# Editing a nanobody against the restriction alleviation protein Lar

On the restriction alleviation protein Lar from Lachnospiraceae, the nanobody covers a mixed surface: a short stretch of helix, a group of glutamates around an asparagine, and a loop rich in hydrophobic side chains. The structures and binding effects described here are all model predictions, and experiments might show something different.

The target sequence, which may be one domain of the protein: MRKEWIDIIPQIANDFDSIHQIKCPNCGKNEMEYIYIGDKKTKIGYLQIWCNECLKGIYVSRAVAPQNARFVTYDDDLKNIVPKYEFIEG

The starting nanobody: QVQLVETGGGLVQAGGSLRLSCVASGGSFSLYRVGWFRQAPGKERDFVAGIYWLGGGTYYQDSVKGRFTISRDNAKNTVYLQMNSLKPEDTAVYYCKAIVFPLSEPGVIIKVWGRGTLVTVSS

Predicted structure:
Amino acid sequence: MRKEWIDIIPQIANDFDSIHQIKCPNCGKNEMEYIYIGDKKTKIGYLQIWCNECLKGIYVSRAVAPQNARFVTYDDDLKNIVPKYEFIEG
Amino acid sequence: QVQLVETGGGLVQAGGSLRLSCVASGGSFSLYRVGWFRQAPGKERDFVAGIYWLGGGTYYQDSVKGRFTISRDNAKNTVYLQMNSLKPEDTAVYYCKAIVFPLSEPGVIIKVWGRGTLVTVSS
Repeated sequence: MRKEWIDIIPQIANDFDSIHQIKCPNCGKNEMEYIYIGDKKTKIGYLQIWCNECLKGIYVSRAVAPQNARFVTYDDDLKNIVPKYEFIEG
Repeated sequence: QVQLVETGGGLVQAGGSLRLSCVASGGSFSLYRVGWFRQAPGKERDFVAGIYWLGGGTYYQDSVKGRFTISRDNAKNTVYLQMNSLKPEDTAVYYCKAIVFPLSEPGVIIKVWGRGTLVTVSS
């Protein structure tokens, strides 16, 4: 369910490194990953959250990257940063 | 095929230092993330420290923050773990784990573990 995936964001907001301790809502493995992708100056863009084990994930549009979050810009080569994953629907 | 080899383990007195190396080789790939893990006798393998190649930095388990530093040398495809102020509780086999993108398969990841290197910290 998409809501369980979105609820990961507030759980890691005070310590983004804690994502490595979050169990995947789909497969239960500690293989969660995220990245903010956005404009270099404004940090406005989107957020992707996925599992490196089952390769399912979500994106959140119109997200602003926090100061301490993992972040890349639109100019970066995203195919070597984010693996292909299947979107969670619902 | 991508292989990881750890070196630098050994016996050291409490309070001492060691530097571990993890060299990635074999095939054409982009490193995405490398982490150090450790396994003490009778315990599960635990995360120690990690480093991203792009779009991030370093991150650490709380018990090693301020004592251990993870770093990398892009030209050598090597990740280091500088371990200072070592304690007997740090005794373990240390493993590196890499997540890589093979250049032949865009968007596909593979996970690779090294064979480990033993660190013994005596009191």

Residues are numbered sequentially along each chain, without an antibody numbering scheme. At the start, the binder's Arg33, Lys97 and Lys111 pair with the target's glutamates, its Tyr52 and Tyr59 reach the helix, and its Phe101 rests on the loop from Asn80 to Pro83. Each design is built from the best so far, the incumbent, and compared with it.

## CDR2 and the target helix

The first design puts glutamate in place of Tyr52 in CDR2 and is predicted to diminish binding sharply. The tyrosine hydrogen-bonds to the target's His20 and Glu33 and lies against Glu33 and Arg70. The variant cannot be placed reliably on the target, but losing the ring and bringing a negative charge toward Glu33 are plausible causes.

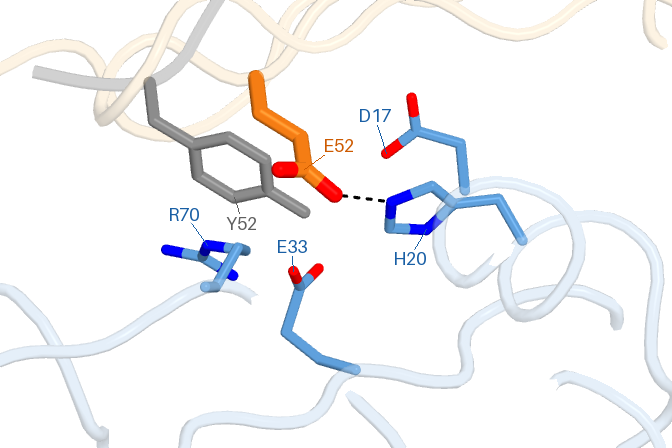
Glutamate (orange) in place of Tyr52 (gray), with target Asp17, His20, Glu33 and Arg70 in blue. Throughout, dashed lines are the polar contacts of just the one model drawn; the text goes by what most predictions agree on, which may be fewer bonds.

Leucine in place of Tyr59, also in CDR2, is predicted to diminish binding. Tyrosine covers both Asp17 and His20 of the target, whereas leucine reaches only Asp17. The binder's Phe47 picks up a contact with His20, but Tyr52 loses its hydrogen bond there, so the helix may be less well held.

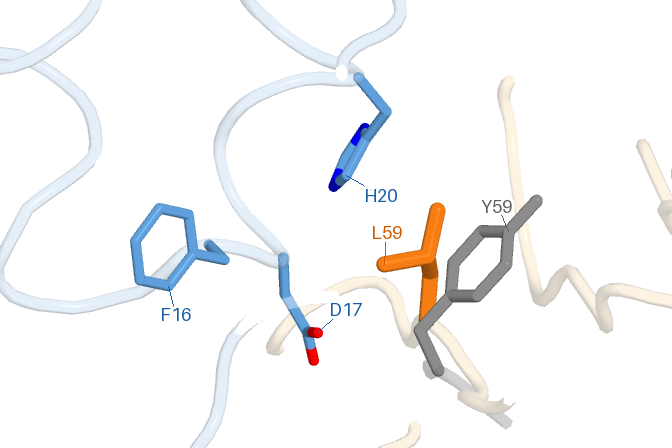
Leucine in place of Tyr59, with target Phe16, Asp17 and His20.

With histidine in place of Tyr59, predicted binding diminishes too. This ring keeps both helix contacts and adds a hydrogen bond to target His20, so the local contacts do not explain the result. The cost may lie elsewhere, as the binder's Arg33 loses its salt bridge to target Glu33.

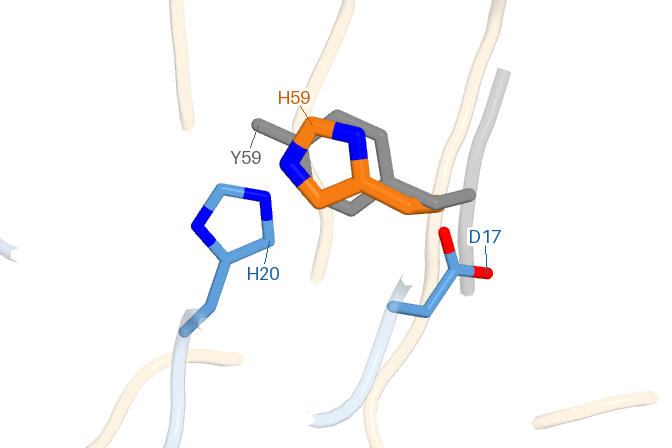
Histidine in place of Tyr59, with target Asp17 and His20.

## CDR3 and CDR1 around target Asn52 and the loop

Leucine in place of Ile99 in CDR3 is predicted to diminish binding. Isoleucine only grazes target Asn52, and leucine settles against it, but the binder's Tyr32 and Ile109 lose their own contacts with that asparagine. Target Glu31 also trades its salt bridge with Lys111 for one with Arg33. One closer contact seems to unsettle several neighbors.

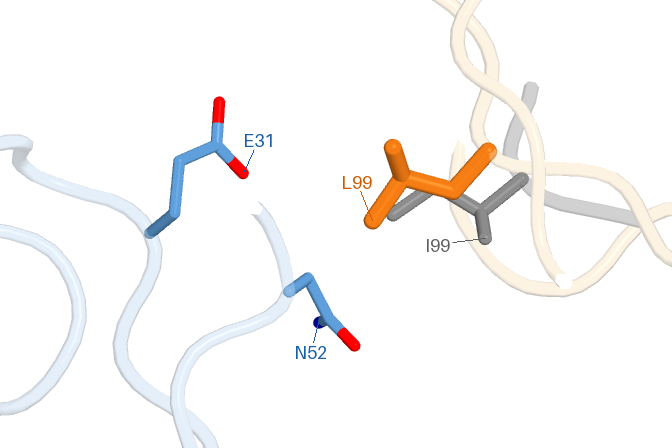
Leucine in place of Ile99, with target Glu31 and Asn52.

Further along CDR3, tyrosine in place of Pro106 leaves predicted binding about the same. Proline skims the target's Lys79 and Lys84, while tyrosine leans on Lys79. Contact with a flexible lysine may be worth little, and Pro106 stays.

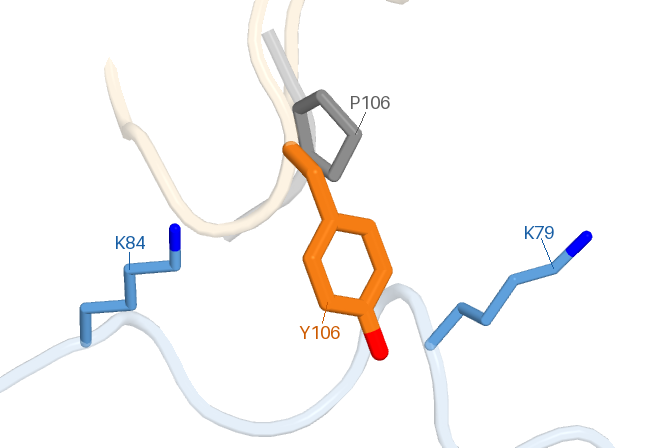
Tyrosine in place of Pro106, with target Lys79 and Lys84.

In CDR1, phenylalanine in place of Tyr32 makes little difference to predicted binding. Removing the hydroxyl ends the hydrogen bonds to target Glu33 and Asn52, but the ring now touches Trp50, Arg70 and Ile81 as well as Glu33. The binder's Gly55 also gains a backbone hydrogen bond with target Phe71. Gains and losses appear to cancel, and the incumbent stands.

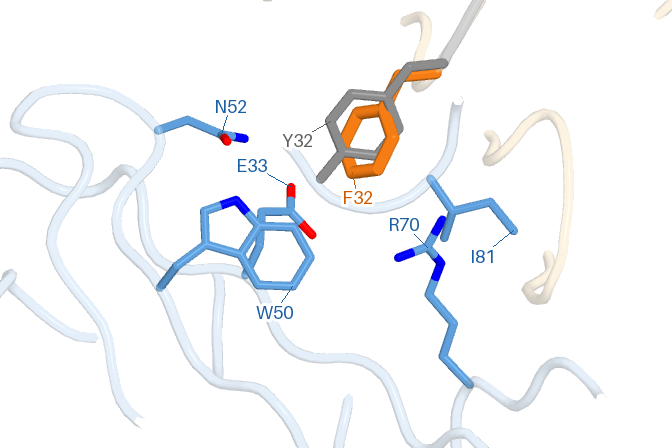
Phenylalanine in place of Tyr32, with target Glu33, Trp50, Asn52, Arg70 and Ile81.

Arginine in place of Lys111 in CDR3 is expected to diminish binding. Lysine forms salt bridges with target Glu31 and Glu53, lies against Asn52 and hydrogen-bonds to its backbone. Arginine keeps only Glu53, and the binder's Tyr32 loses its bond to Asn52. Since the charge is unchanged, the broader arginine tip probably fits less well.

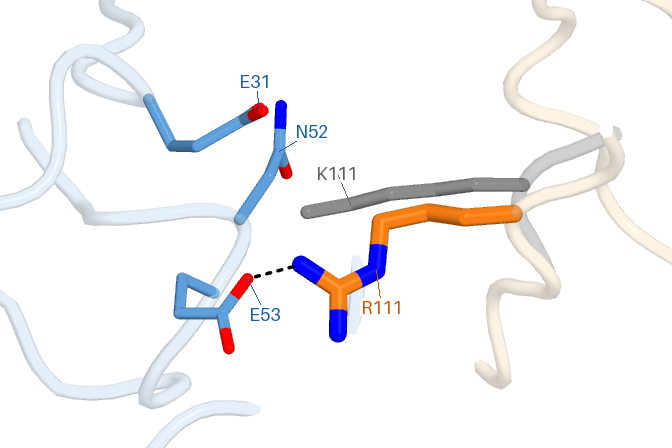
Arginine in place of Lys111, with target Glu31, Asn52 and Glu53.

## CDR2 and the target's glutamates

Isoleucine in place of Leu54 in CDR2 is predicted to boost binding, and this design becomes the incumbent. Both residues touch target Ile81 and hydrogen-bond to Arg70 through their backbone. The only new contact is between the binder's Tyr32 and target Asn52. Branching nearer the backbone may steady CDR2, though the contacts themselves explain little.

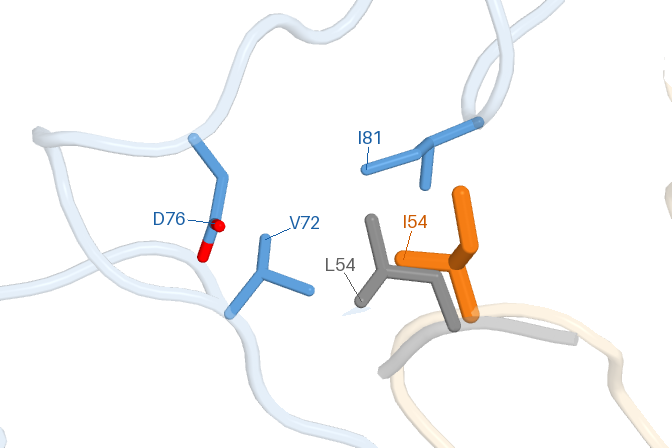
Isoleucine in place of Leu54, with target Val72, Asp76 and Ile81.

The next design combines serine in place of Arg33 in CDR1 with tyrosine in place of Gly56 in CDR2, and predicted binding diminishes greatly. Serine gives up the salt bridge to target Glu33. Glycine brushes target Arg70, while the tyrosine finds no lasting partner. The binder's Ser30 and Tyr32 also lose contacts with target Asn80 and Asn52, respectively. The missing charge is a likely cause, but the two edits cannot be separated.

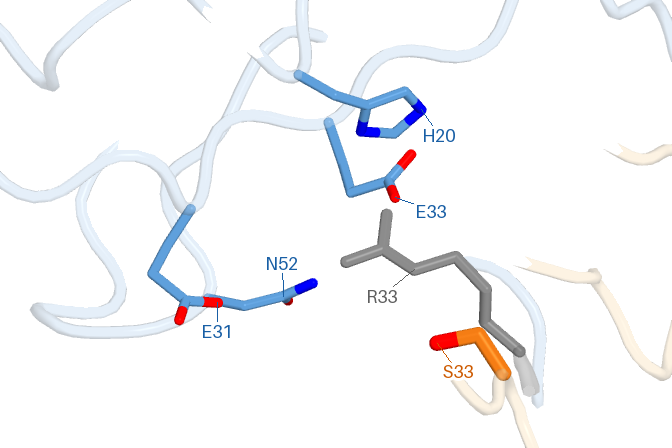
Serine in place of Arg33, with target His20, Glu31, Glu33 and Asn52.

Together, lysine in place of Arg33 and histidine in place of Lys111 are predicted to boost binding, so both carry forward. Lys33 preserves the salt bridge to target Glu33. His111 keeps the packing and hydrogen bond at target Asn52 but forms neither of the old salt bridges. Elsewhere in the binder, Ile54 gains contact with target Asn80 and Ile99 with Asn52, while Tyr32 leaves Glu33 and Ser30 packs less closely against Asn80. Neither edit can take the credit alone, but salt bridges at position 111 appear dispensable in this setting.

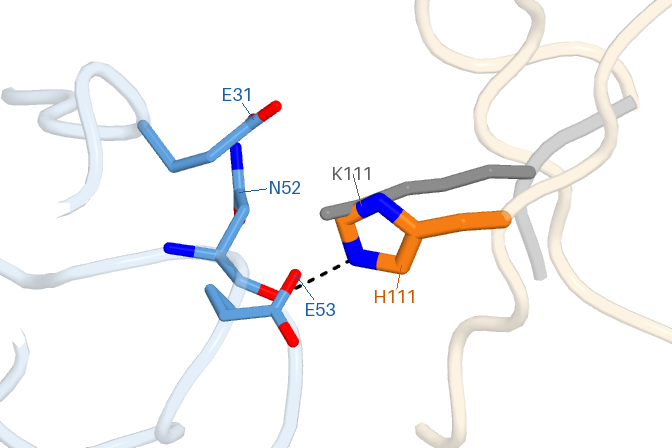
Histidine in place of Lys111, with target Glu31, Asn52 and Glu53.

## Along CDR3 and its neighbors

Phenylalanine in place of Ser30 in CDR1, paired with tryptophan in place of Phe101 in CDR3, is predicted to diminish binding severely. Ser30 hydrogen-bonds to target Asn80, which phenylalanine hardly reaches. Phe101 touches target Asn80 and Pro83 in the incumbent, while tryptophan spreads from Lys79 to Pro83 and bonds to the Asn80 backbone. However, the binder's Tyr32 lets go of target Asn52, and Ile54 of Asn80. The added bulk, from either edit or both, may displace useful contacts.

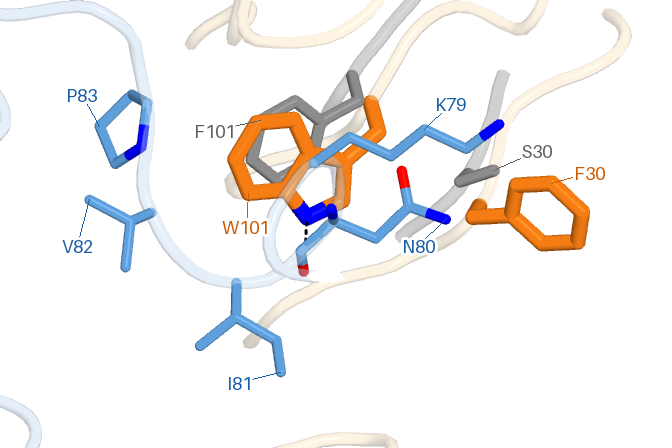
Tryptophan in place of Phe101 and phenylalanine in place of Ser30, with target Lys79 through Pro83.

Predicted binding is essentially unchanged by glutamate in place of Ser104 in CDR3. Neither side chain has a stable contact with the target, which probably explains why the charge is tolerated. The edit is not kept.

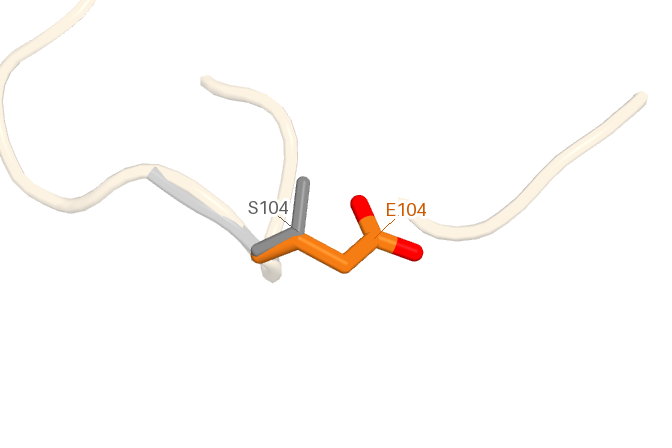
Glutamate in place of Ser104, with no target residue near enough to draw.

Histidine in place of Lys97, at the base of CDR3, is predicted to diminish binding steeply. Lysine forms a salt bridge with target Glu31, and no dependable bound structure emerges for the variant. Histidine is shorter and mostly uncharged at neutral pH, so it presumably cannot maintain that pairing.

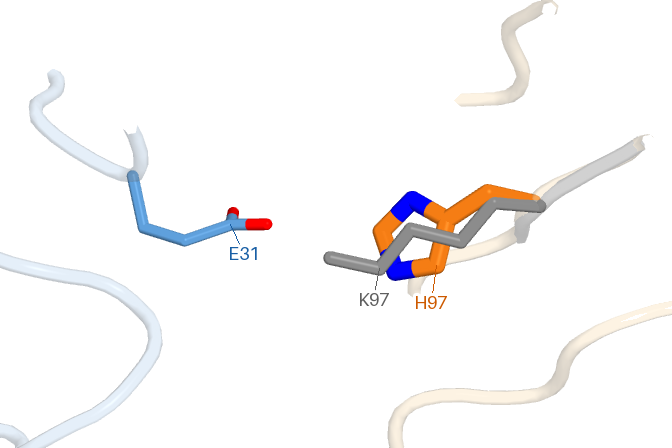
Histidine in place of Lys97, overlaid on the incumbent's pose, with target Glu31.

A design with arginine in place of Tyr52 and tyrosine in place of Phe101 is expected to diminish binding greatly. Arg52 keeps a hydrogen bond to target His20 and forms a salt bridge with Glu33, but it brings a positive charge close to Arg70. Tyr101 bonds to the backbone of target Lys79 and keeps Asn80 but loses Pro83. The binder's Tyr32 shifts from target Asn52 to Asn80 and Ile81, and Ser30 loses its hydrogen bond. Charge repulsion and altered loop packing could each contribute.

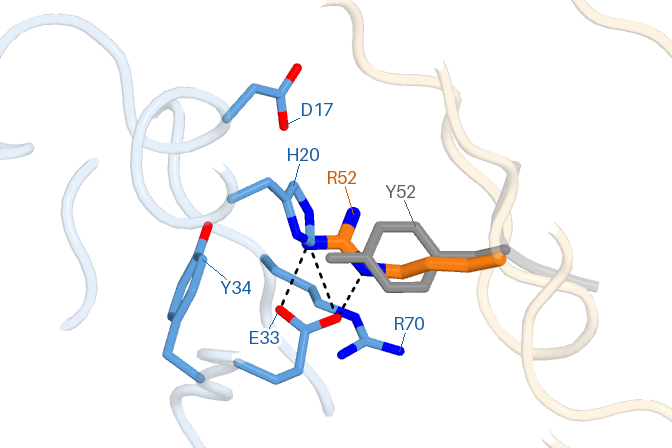
Arginine in place of Tyr52, with target Asp17, His20, Glu33, Tyr34 and Arg70.

## CDR1 at the loop, CDR2 at the helix

Methionine in place of Tyr32 is predicted to boost binding, giving a new incumbent. At this stage the tyrosine engages only target Asn52. Methionine gives up the hydrogen bond there but touches both Asn52 and Pro83, while the binder's Ser30 and Phe101 gain packing against target Asn80 and Ile81, respectively. A flexible hydrophobic chain may follow this surface better than a rigid ring.

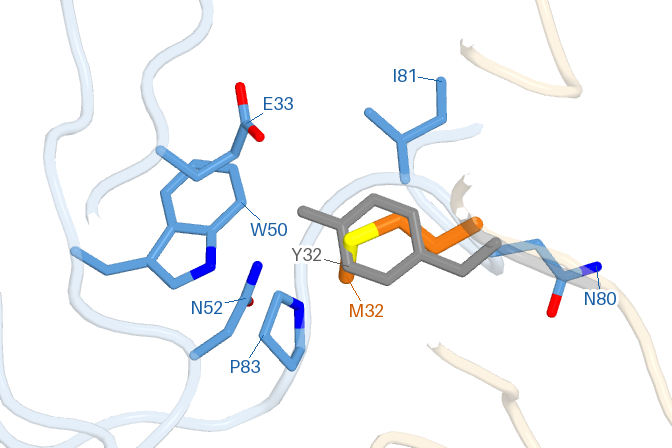
Methionine in place of Tyr32, with target Glu33, Trp50, Asn52, Asn80, Ile81 and Pro83.

With alanine in place of Tyr59, predicted binding diminishes. Alanine keeps target Asp17 but loses His20, and the binder's Tyr52 loses its hydrogen bond to that histidine, just as with leucine. New contacts, from binder Phe47 to target His20 and from the CDR2 backbone to Arg70, apparently do not compensate.

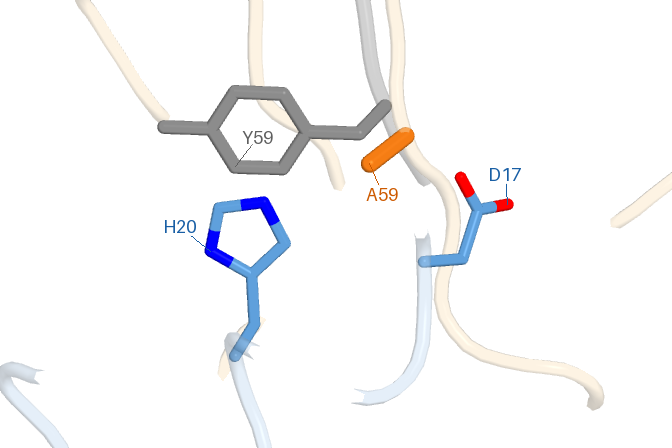
Alanine in place of Tyr59, with target Asp17 and His20.

Proline in place of Met32 is predicted to diminish binding drastically. Packing against target Asn52 and Pro83 gives way to a glancing touch on Asn80, and the binder's Ser30 and Ile54 each lose an interaction with Asn80. CDR2 gains backbone bonds to target Arg70, and Phe101 reaches Lys79. Even so, proline is probably too short to fill the space, and it may also distort CDR1.

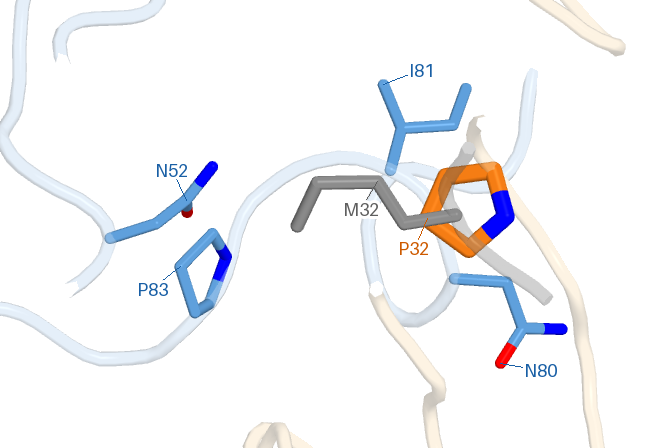
Proline in place of Met32, with target Asn52, Asn80, Ile81 and Pro83.

## The whole interface

The best design carries methionine in place of Tyr32, lysine in place of Arg33, isoleucine in place of Leu54 and histidine in place of Lys111. Together these edits are predicted to boost binding greatly over the start, and the interface is modelled with confidence.

The final sequence: QVQLVETGGGLVQAGGSLRLSCVASGGSFSLMKVGWFRQAPGKERDFVAGIYWIGGGTYYQDSVKGRFTISRDNAKNTVYLQMNSLKPEDTAVYYCKAIVFPLSEPGVIIHVWGRGTLVTVSS

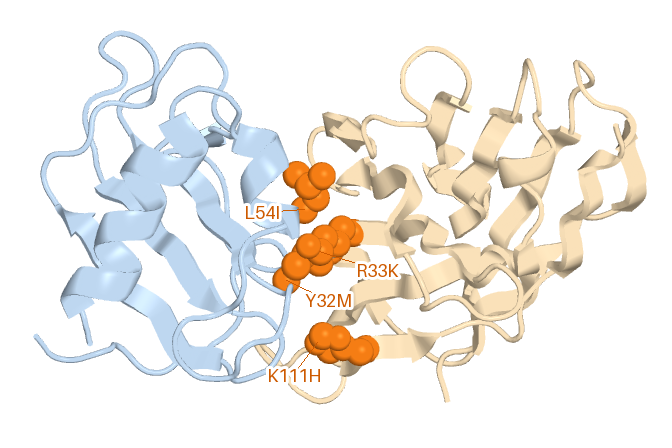
The final complex, with the target in pale blue, the binder in pale orange and the side chains that differ from the start as orange spheres.

Facing the target's glutamates, the predictions favor positive charge at binder positions 33 and 97, with lysines paired to Glu33 and Glu31. At position 111 they favor a side chain that keeps hold of target Asn52, as histidine does in the design with Lys33. Beside the helix, they favor tyrosines at binder positions 52 and 59, both engaging target His20.

Across target Asn52 and the Asn80 to Pro83 loop, the predictions favor well-fitted hydrophobic side chains: methionine at binder position 32 and isoleucine at 54, alongside the original Ile99, Phe101 and Ile109. The tip of CDR3 tolerates the edits at 104 and 106 but gains nothing from them.

The modelled results argue against glutamate at binder position 52, smaller residues at 59, proline at 32, histidine at 97, leucine at 99 and arginine at 111. They also disfavor three combinations: Ser33 with Tyr56, Phe30 with Trp101, and Arg52 with Tyr101. On this surface, an added contact is no guarantee of better predicted binding, so judge each edit by what its neighbors keep as well.